# Tuning an antibody against the mannitol-specific phosphotransferase IIA component

The starting design is an antibody Fv modelled against the IIA component of the mannitol-specific phosphotransferase enzyme. Every structure and binding effect here is computed, not measured.

Target: MSNVLEPAQIRVGGIASSVEEAIAEAAGILVAAGAVTPEYQGYMLEREKSVSTYMGNLLAIPHGTNEGKDTILDSALSFVRYDAPIDWAGNEVRFVVGIAGKDGGHLEILSKIAIIFSDDDEVQKLLDAPDAEALYALLAEVNEA

Starting design: VH: QVQLQESGPGLVAPSQSLSITCTVSGFSLSKSYVNWVRQPPGKGLEWLGMIKSGGTTNYNSALKSRLSISKDNSKSQVFLKMNSLHTDDTARYYCARELLYLFDYWGQGTTVTVSS VL: DIVLTQSPASLSASVGETVTITCRASGNIGQFLAWYQQKQGKSPQLLVYYVDSLADGVPSRFSGSGSGTQYSLKINSLQPDDFGSYYCQHSSDSTTFGGGTKLEIK

Structure prediction before any mutation:
């Protein structure tokens, strides 16, 4: 299987200013990567409305409902950093990580993102990274087997 | 592969101290949190405390005065100490890795019996 | 401090039945609720995380749901391997578990 994150799936200056716009931005990246069909966005919005995907540490992890599983073509993630925080259910979010997990791959991908976001020093490096190449280098372990 | 393994004394007398070591492999303690959980015979799970990647600890408020958690990143070991043991402290003791509020890997646990 | 109230404490059911276990939180916990399965003599294992996501290898007959303070684990078409104990869990700076549900063969 190919990598779940490629540099084209990283955006340093996200343009969204709301939760719904940020989910649309994340879904658009996943569509462009060929990982999901356009319908996945609606399932991501539905899941966020059910219970917020805010994770703490400036992070949200929008993903689709189980009913949307057939819109996932390959496992992938998108990574968007926002210069201005998004108000995400009353919380500040600077990082939106869209997740598409095809059978058996979701928790392993999430655990590698979780390692990075469990470390305040690593989160600060993600905030300070000057470009997508620097972000990709900090995130490259998500592609390790 | 991620693994955790607890090692403890087995049998301890009341009023003494308990020391348990959690040895980990397949991940770095400098980038992960480790939690301690116990389970008395026939009963449910009770959280004891945790140590963060940077070394900060949080404890179950009911047990805090008797607990100490520490680690040695270079040895890949996390340590649980509990003072002033009672027979009610008889339990299986687990360590578990925490990532983003999930205990995704657990050790097999070690049984500690507190008895005269 | 969050308290999780899990019900029922025990449940008897036959293979092929559908059961639901509930977990009520004393305050809003959002998506920070997980379910663990513990088979007799074994360590707990992550079953469902962030309310409704299945851990790797967990059959689709398991499902989680809920929000705010009310959460459920549903097991459709029980199999012999599903009998054991189930715990809900909330984690933040501290962690709490529900009291557990022992699921027994009828």
């Amino acid at each position: 299987m190919s990598n779940v994150l490629e540099p084209a799936q990283i955006r340093v200056g996200g343009i969204a200013s709301s939760v719904e716009e940020a989910i649309a931005e994340a879904a658009g990246i996943l569509v462009a990567a060929g990982a999901v069909t356009p319908e996945y966005q609606g399932y991501m919005l539905e899941r966020e409305k059910s219970v917020s995907t805010y994770m703490g540490n400036l992070l949200a992890i929008p993903h689709g409902t189980n009913e949307g599983k057939d819109t996932i073509l390959d496992s992938a993630l998108s990574f968007v950093r926002y210069d201005a925080p998004i108000d995400w259910a009353g919380n500040e979010v600077r990082f939106v990580v869209g997740i598409a997990g095809k059978d058996g791959g979701h928790l392993e991908i999430l655990s590698k993102i979780a390692i990075i976001f469990s470390d305040d020093d690593e989160v600060q490096k993600l905030l300070d990274a000057p470009d997508a190449e620097a972000l990709y280098a900090l995130l490259a372990e998500v592609n390790e087997a | 592969q991620v693994q955790l393994q607890e090692s403890g004394p087995g049998l301890v007398a009341p009023s003494q101290s308990l020391s348990i070591t959690c040895t980990v492999s397949g991940f770095s303690l400098s980038k992960s949190y480790v939690n301690w959980v116990r389970q008395p015979p026939g009963k449910g799970l009770e959280w004891l405390g945790m140590i963060k990647s940077g070394g900060t600890t949080n404890y179950n408020s009911a047990l805090k005065s008797r607990l100490s958690i520490s680690k040695d990143n270079s040895k890949s070991q996390v340590f649980l100490k509990m003072n002033s043991l009672h027979t009610d402290d008889t339990a299986r003791y687990y360590c578990a890795r925490e990532l983003l509020y999930l205990f995704d890997y657990w050790g097999q646990g070690t049984t500690v019996t507190v008895s005269s | 401090d969050i308290v999780l109230t899990q019900s029922p404490a025990s449940l008897s059911a036959s293979v092929g039945e559908t059961v639901t276990i509930t977990c009520r939180a004393s305050g809003n916990i959002g998506q920070f609720l997980a379910w663990y399965q513990q088979k007799q003599g074994k360590s707990p294992q992550l079953l469902v995380y962030y309310v409704d996501s299945l851990a790797d290898g967990v059959p689709s007959r398991f499902s989680g749901s809920g929000s705010g303070t009310q959460y459920s684990l549903k097991i459709n078409s029980l199999q012999p391997d599903d009998f054991g104990s189930y715990y809900c869990q909330h984690s933040s700076d501290s962690t709490t578990f529900g009291g557990g549900t022992k699921l027994e063969i009828k």

Numbering runs sequentially along each chain, without an antibody numbering scheme.

The heavy chain lies along a target helix, with L99 against its S111, A114 and I115, and Y33 at its S118. Target M55 is surrounded by heavy-chain L100 and Y101 and light-chain F32 and Y50. Light-chain Q31 and D52 both engage target R47. This is our first working design.

## 1. Light-chain 31 and 49

Would light-chain Q to K at position 31 and Y to S at position 49 help or hurt? They are predicted to hurt badly.

The variant has no reliable pose. Q31 hydrogen-bonded to target R47, which could repel a lysine, and serine is probably too small to replace Y49 against target L107 and L110.

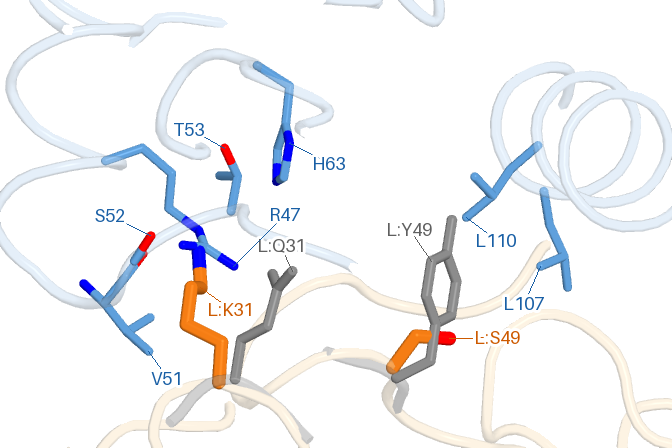
Light-chain Q to K at 31 and Y to S at 49, overlaid on the earlier pose near target R47, L107 and L110, with old side chains gray, new ones orange and target residues blue. Dashes in these pictures mark polar contacts in a single prediction; the description keeps to bonds found in a majority of the models.

## 2. Heavy-chain 30 and 99

Are heavy-chain S to N at position 30 and L to Y at position 99 deleterious? Yes, predicted binding falls.

Position 30 makes no lasting contact either way. Y99 keeps target S111 and I115 but loses A114, and heavy-chain Y33 stops packing against target S118. An aromatic ring may fit this helix face poorly.

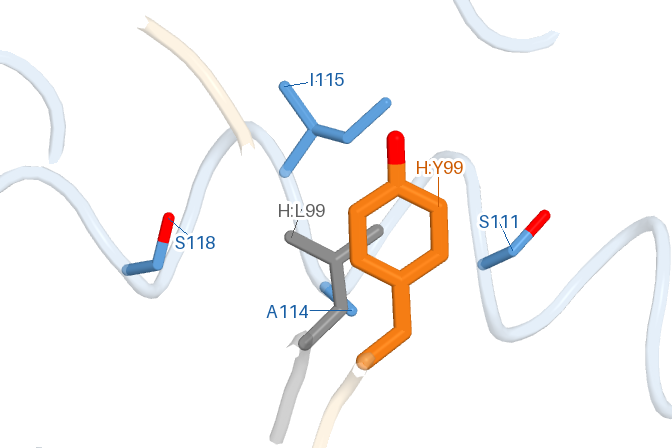
Heavy-chain L to Y at 99, with target S111, A114, I115 and S118.

## 3. Heavy-chain 33 and light-chain 53

Assume heavy-chain Y to W at position 33 and light-chain S to D at position 53. Is binding predicted to drop? No, it is predicted to rise, and this becomes the working design.

S53 only grazed target H63. D53 hydrogen-bonds to it and forms a salt bridge with target R47, while light-chain Q31 lets go of that arginine. W33 keeps the hydrogen bond to the target S118 backbone. The acid is the likelier contributor, though neither mutation is tested alone.

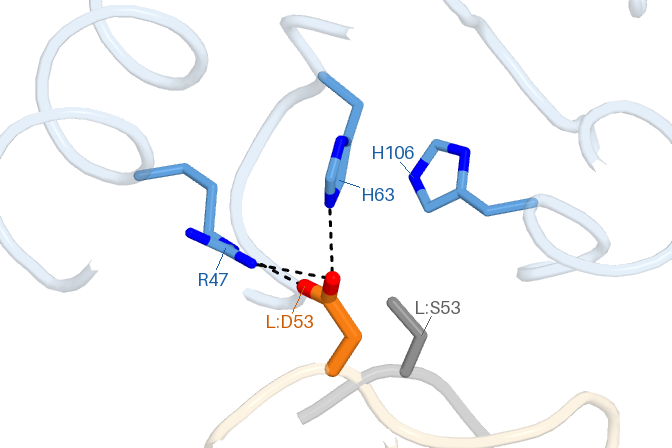
Light-chain S to D at 53, with target R47 and H63.

## 4. Heavy-chain 102 and light-chain 32

What should we expect from heavy-chain L to N at position 102 and light-chain F to Y at position 32? Binding is likely much impaired.

Polar N102 barely reaches target L107, where leucine packed. Y32 trades packing on target M55 for a hydrogen bond to the target Y54 backbone. New polar contacts apparently fail to repay the lost hydrophobic ones.

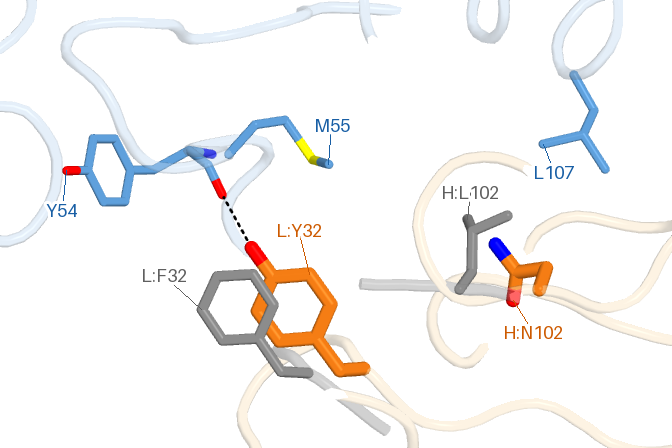
Heavy-chain L to N at 102 and light-chain F to Y at 32, with target Y54, M55 and L107.

## 5. Light-chain 49 and 53

Would light-chain Y to K at position 49 and D to L at position 53 help or hurt? The prediction is that they hurt severely.

No dependable pose emerges. Leucine cannot reproduce the bonds from D53 to target R47 and H63, and lysine puts a charge where Y49 met hydrophobic target L107.

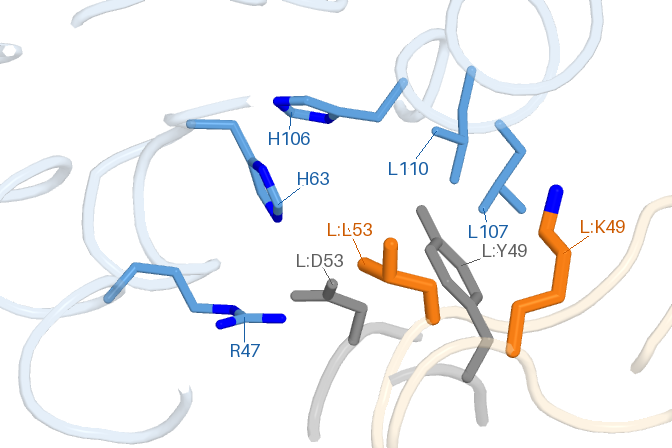
Light-chain Y to K at 49 and D to L at 53, with target R47, H63 and L107.

## 6. Light-chain 54 and 55

Are light-chain L to I at position 54 and A to K at position 55 deleterious? Yes, in the model they are.

Locally, things look fine: I54 adds a backbone hydrogen bond to target N66, and K55 packs against target L107. But heavy-chain L99 loses target A114 and I115, and heavy-chain L102 loses target L107, suggesting an unfavorable shift in how the antibody sits.

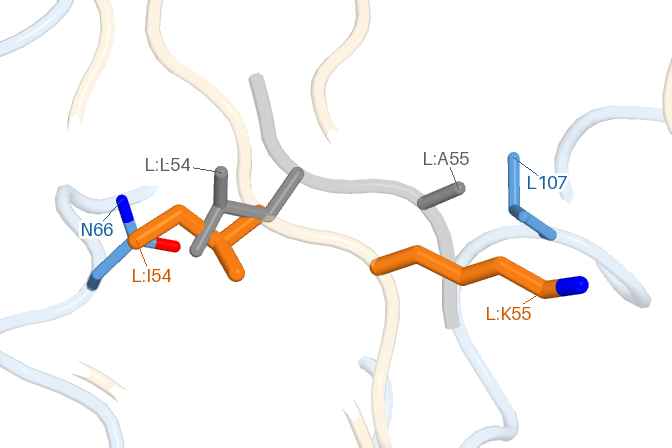
Light-chain L to I at 54 and A to K at 55, with target N66 and L107.

## 7. Heavy-chain 102 and light-chain 32 again

Suppose proline replaces both heavy-chain L at position 102 and light-chain F at position 32. Is binding predicted to drop? Yes, steeply.

P32 still touches target M55, but P102 leaves target L107, and light-chain Q31 loses its hydrogen bond to the target Y54 backbone. Proline restricts the backbone and may distort both loops.

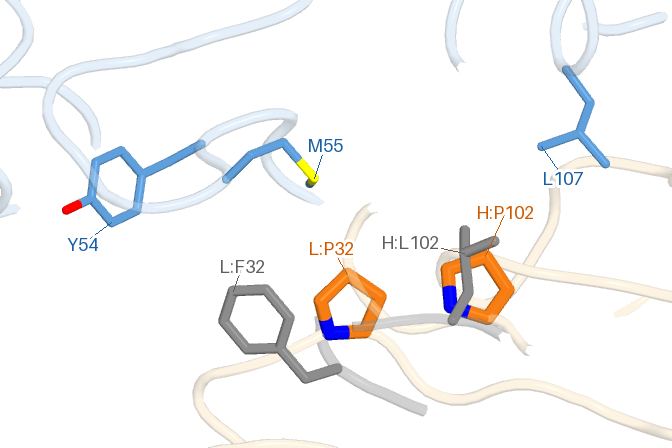
Heavy-chain L to P at 102 and light-chain F to P at 32, with target Y54, M55 and L107.

## 8. Heavy-chain 101 and light-chain 32

How should heavy-chain Y to H at position 101 and light-chain F to L at position 32 fare? Likely worse than the working design.

Position 101 only brushes target M55 either way, while L32 loses the contact phenylalanine made with it. Aromatic rings pack well against methionine, so hydrophobicity alone may not suffice.

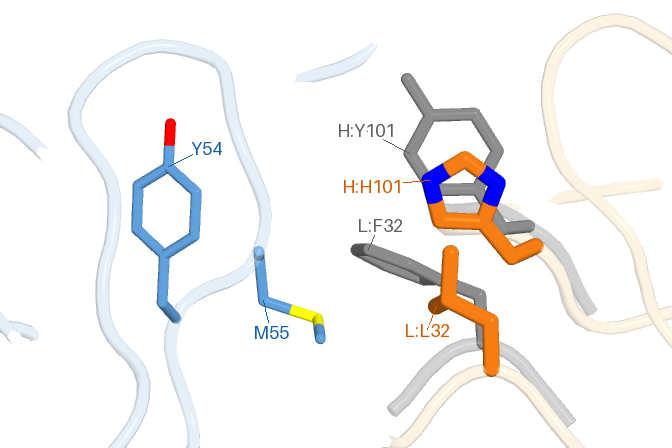
Heavy-chain Y to H at 101 and light-chain F to L at 32, with target Y54 and M55.

## 9. Heavy-chain 30, light-chain 31 and 52

Would heavy-chain S to E at position 30, with light-chain Q to D at position 31 and D to N at position 52, help or hurt? They hurt predicted binding a great deal.

E30 finds no partner. D31 touches target V51 but gives up the hydrogen bond to the target Y54 backbone. N52 hydrogen-bonds to target R47 and S50, but lacks the negative charge that plausibly suits the arginine.

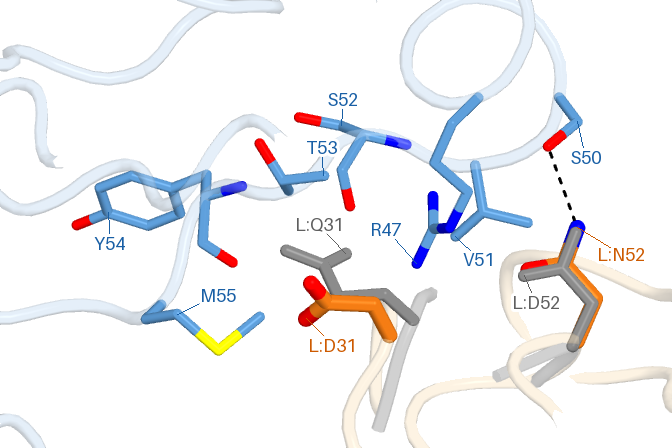
Light-chain Q to D at 31 and D to N at 52, with target R47, S50, V51 and Y54.

## 10. Heavy-chain 99 and 101, light-chain 32

Are heavy-chain L to V at position 99 and Y to H at position 101, with light-chain F to Y at position 32, deleterious? Yes, weaker binding is expected.

The shorter V99 misses target I115, H101 has no stable contact, and Y32 no longer packs against target M55. The hydrophobic interface seems to thin in several places at once.

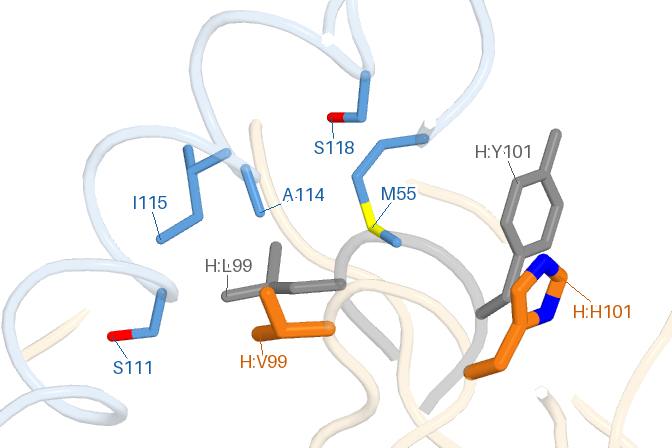
Heavy-chain L to V at 99 and Y to H at 101, with target M55, S111, A114 and I115.

## 11. Heavy-chain 28, 54 and 99

Assume heavy-chain S to I at position 28, G to K at position 54 and L to I at position 99. Does predicted binding drop? No, it rises, and all three mutations join the working design.

Where glycine made no contact, K54 forms a salt bridge with target D121. Position 28 stays off the interface, I99 retains only target S111, and heavy-chain L102 slips off target L107. The charge pair may outweigh this lost packing, but its effect is not isolated.

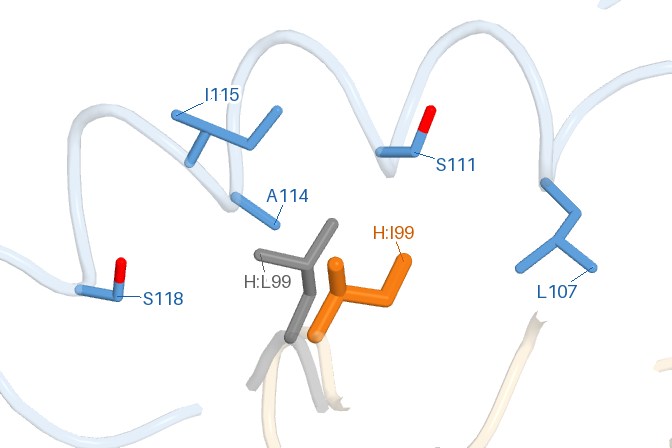
Heavy-chain L to I at 99, with target S111, A114 and I115.

## 12. Light-chain 49 and 54

What is the expected outcome of light-chain Y to A at position 49 and L to D at position 54? Likely a large loss of binding.

A49 still touches target L107, though with far less surface to offer, and light-chain L46 loses that contact. D54 leaves target N66 and brings a charge near the same target leucine, probably a poor match.

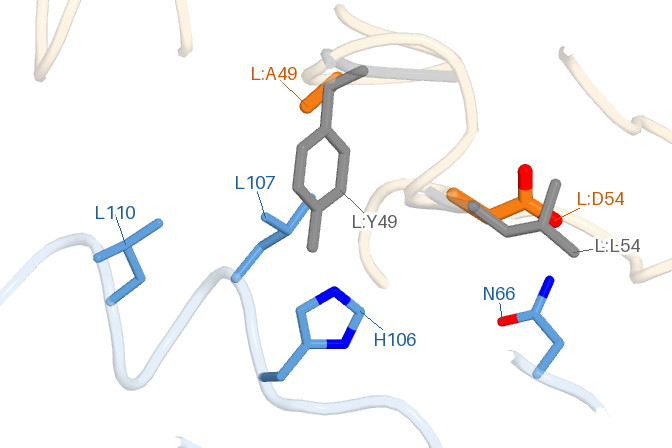
Light-chain Y to A at 49 and L to D at 54, with target N66 and L107.

## 13. Heavy-chain 56 and light-chain 52

Would heavy-chain T to E at position 56 and light-chain D to E at position 52 help or hurt? They are predicted to help, and both are carried forward.

The contacts do not explain why. Heavy-chain E56 has no steady partner. Light-chain E52 still packs against target R47 and hydrogen-bonds to target S50, but loses the salt bridge and a backbone hydrogen bond to target N66.

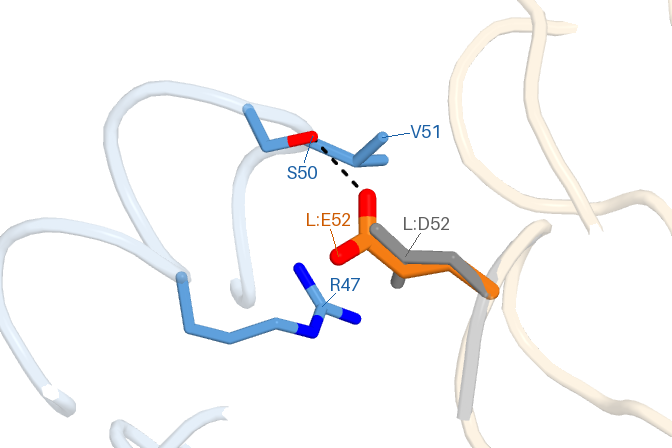
Light-chain D to E at 52, with target R47 and S50.

## 14. Heavy-chain 104 and light-chain 49

Are heavy-chain D to E at position 104 and light-chain Y to P at position 49 deleterious? Yes, modelled binding weakens.

Position 104 remains peripheral. P49 still meets target L107, but light-chain D56 loses its hold there and light-chain Y50 leaves target I61. The tyrosine may help position its neighbors.

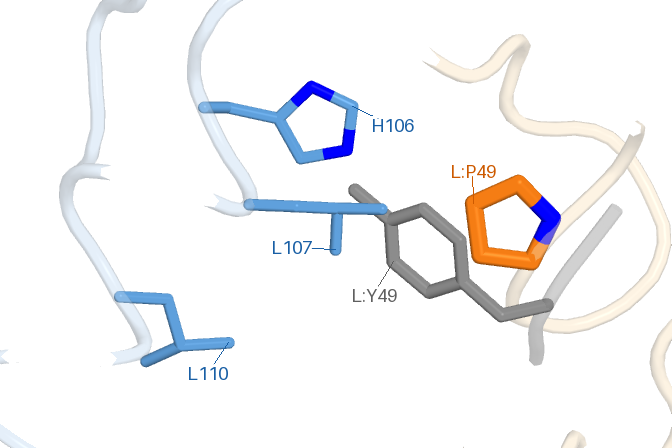
Light-chain Y to P at 49, with target L107 and L110.

## 15. Heavy-chain 33 and light-chain 52

Suppose we change heavy-chain W to P at position 33 and light-chain E back to D at position 52. Is binding predicted to drop? Yes, it is.

D52 regains its salt bridge with target R47 and its backbone bond to target N66, but P33 abandons target S118, where tryptophan packed. Losing the ring is a plausible cause, though the reversion may also cost something.

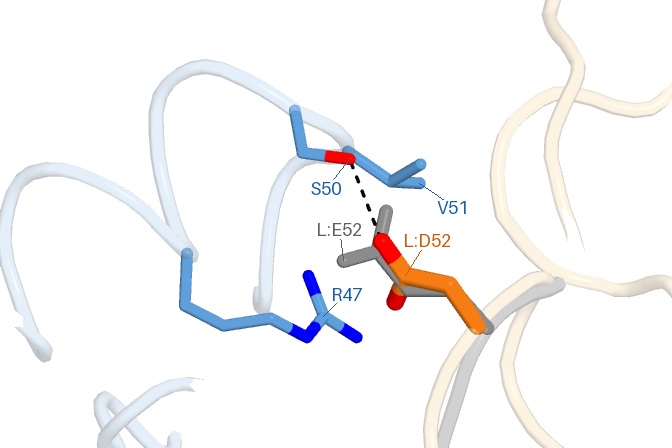
Light-chain E to D at 52, with target R47 and S50.

## What this target wants

Variant 13 is the best overall, with a confidently modelled interface and much better predicted binding than the start. It carries the mutations from variants 3, 11 and 13.

Final design: VH: QVQLQESGPGLVAPSQSLSITCTVSGFILSKSWVNWVRQPPGKGLEWLGMIKSKGETNYNSALKSRLSISKDNSKSQVFLKMNSLHTDDTARYYCAREILYLFDYWGQGTTVTVSS VL: DIVLTQSPASLSASVGETVTITCRASGNIGQFLAWYQQKQGKSPQLLVYYVEDLADGVPSRFSGSGSGTQYSLKINSLQPDDFGSYYCQHSSDSTTFGGGTKLEIK

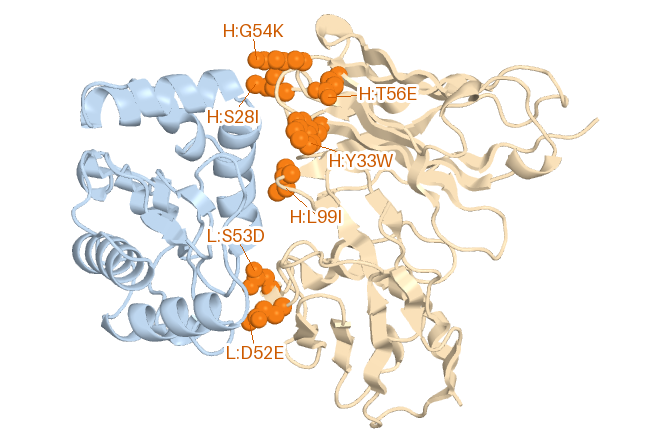
The final complex, with the target pale blue, the binder pale orange and side chains that differ from the start as orange spheres.

The predictions favor a hydrophobic center. Light-chain F32 and Y50 and heavy-chain L100 cover target M55, while light-chain L46 and Y49 and heavy-chain L102 cover target L107. Along the target helix, they favor a leucine-sized aliphatic residue at heavy-chain 99 and an aromatic one at heavy-chain 33.

Around that center, they favor matched charges: acids at light-chain 52 and 53 beside target R47, S50 and H63, and lysine at heavy-chain 54 facing target D119 and D121. Light-chain Q31 supplies a hydrogen bond to the target Y54 backbone.

They disfavor replacing light-chain Y49, F32 or Q31, removing either light-chain acid, and putting proline at contact positions. Because every variant combines mutations, these single-position preferences remain inferences.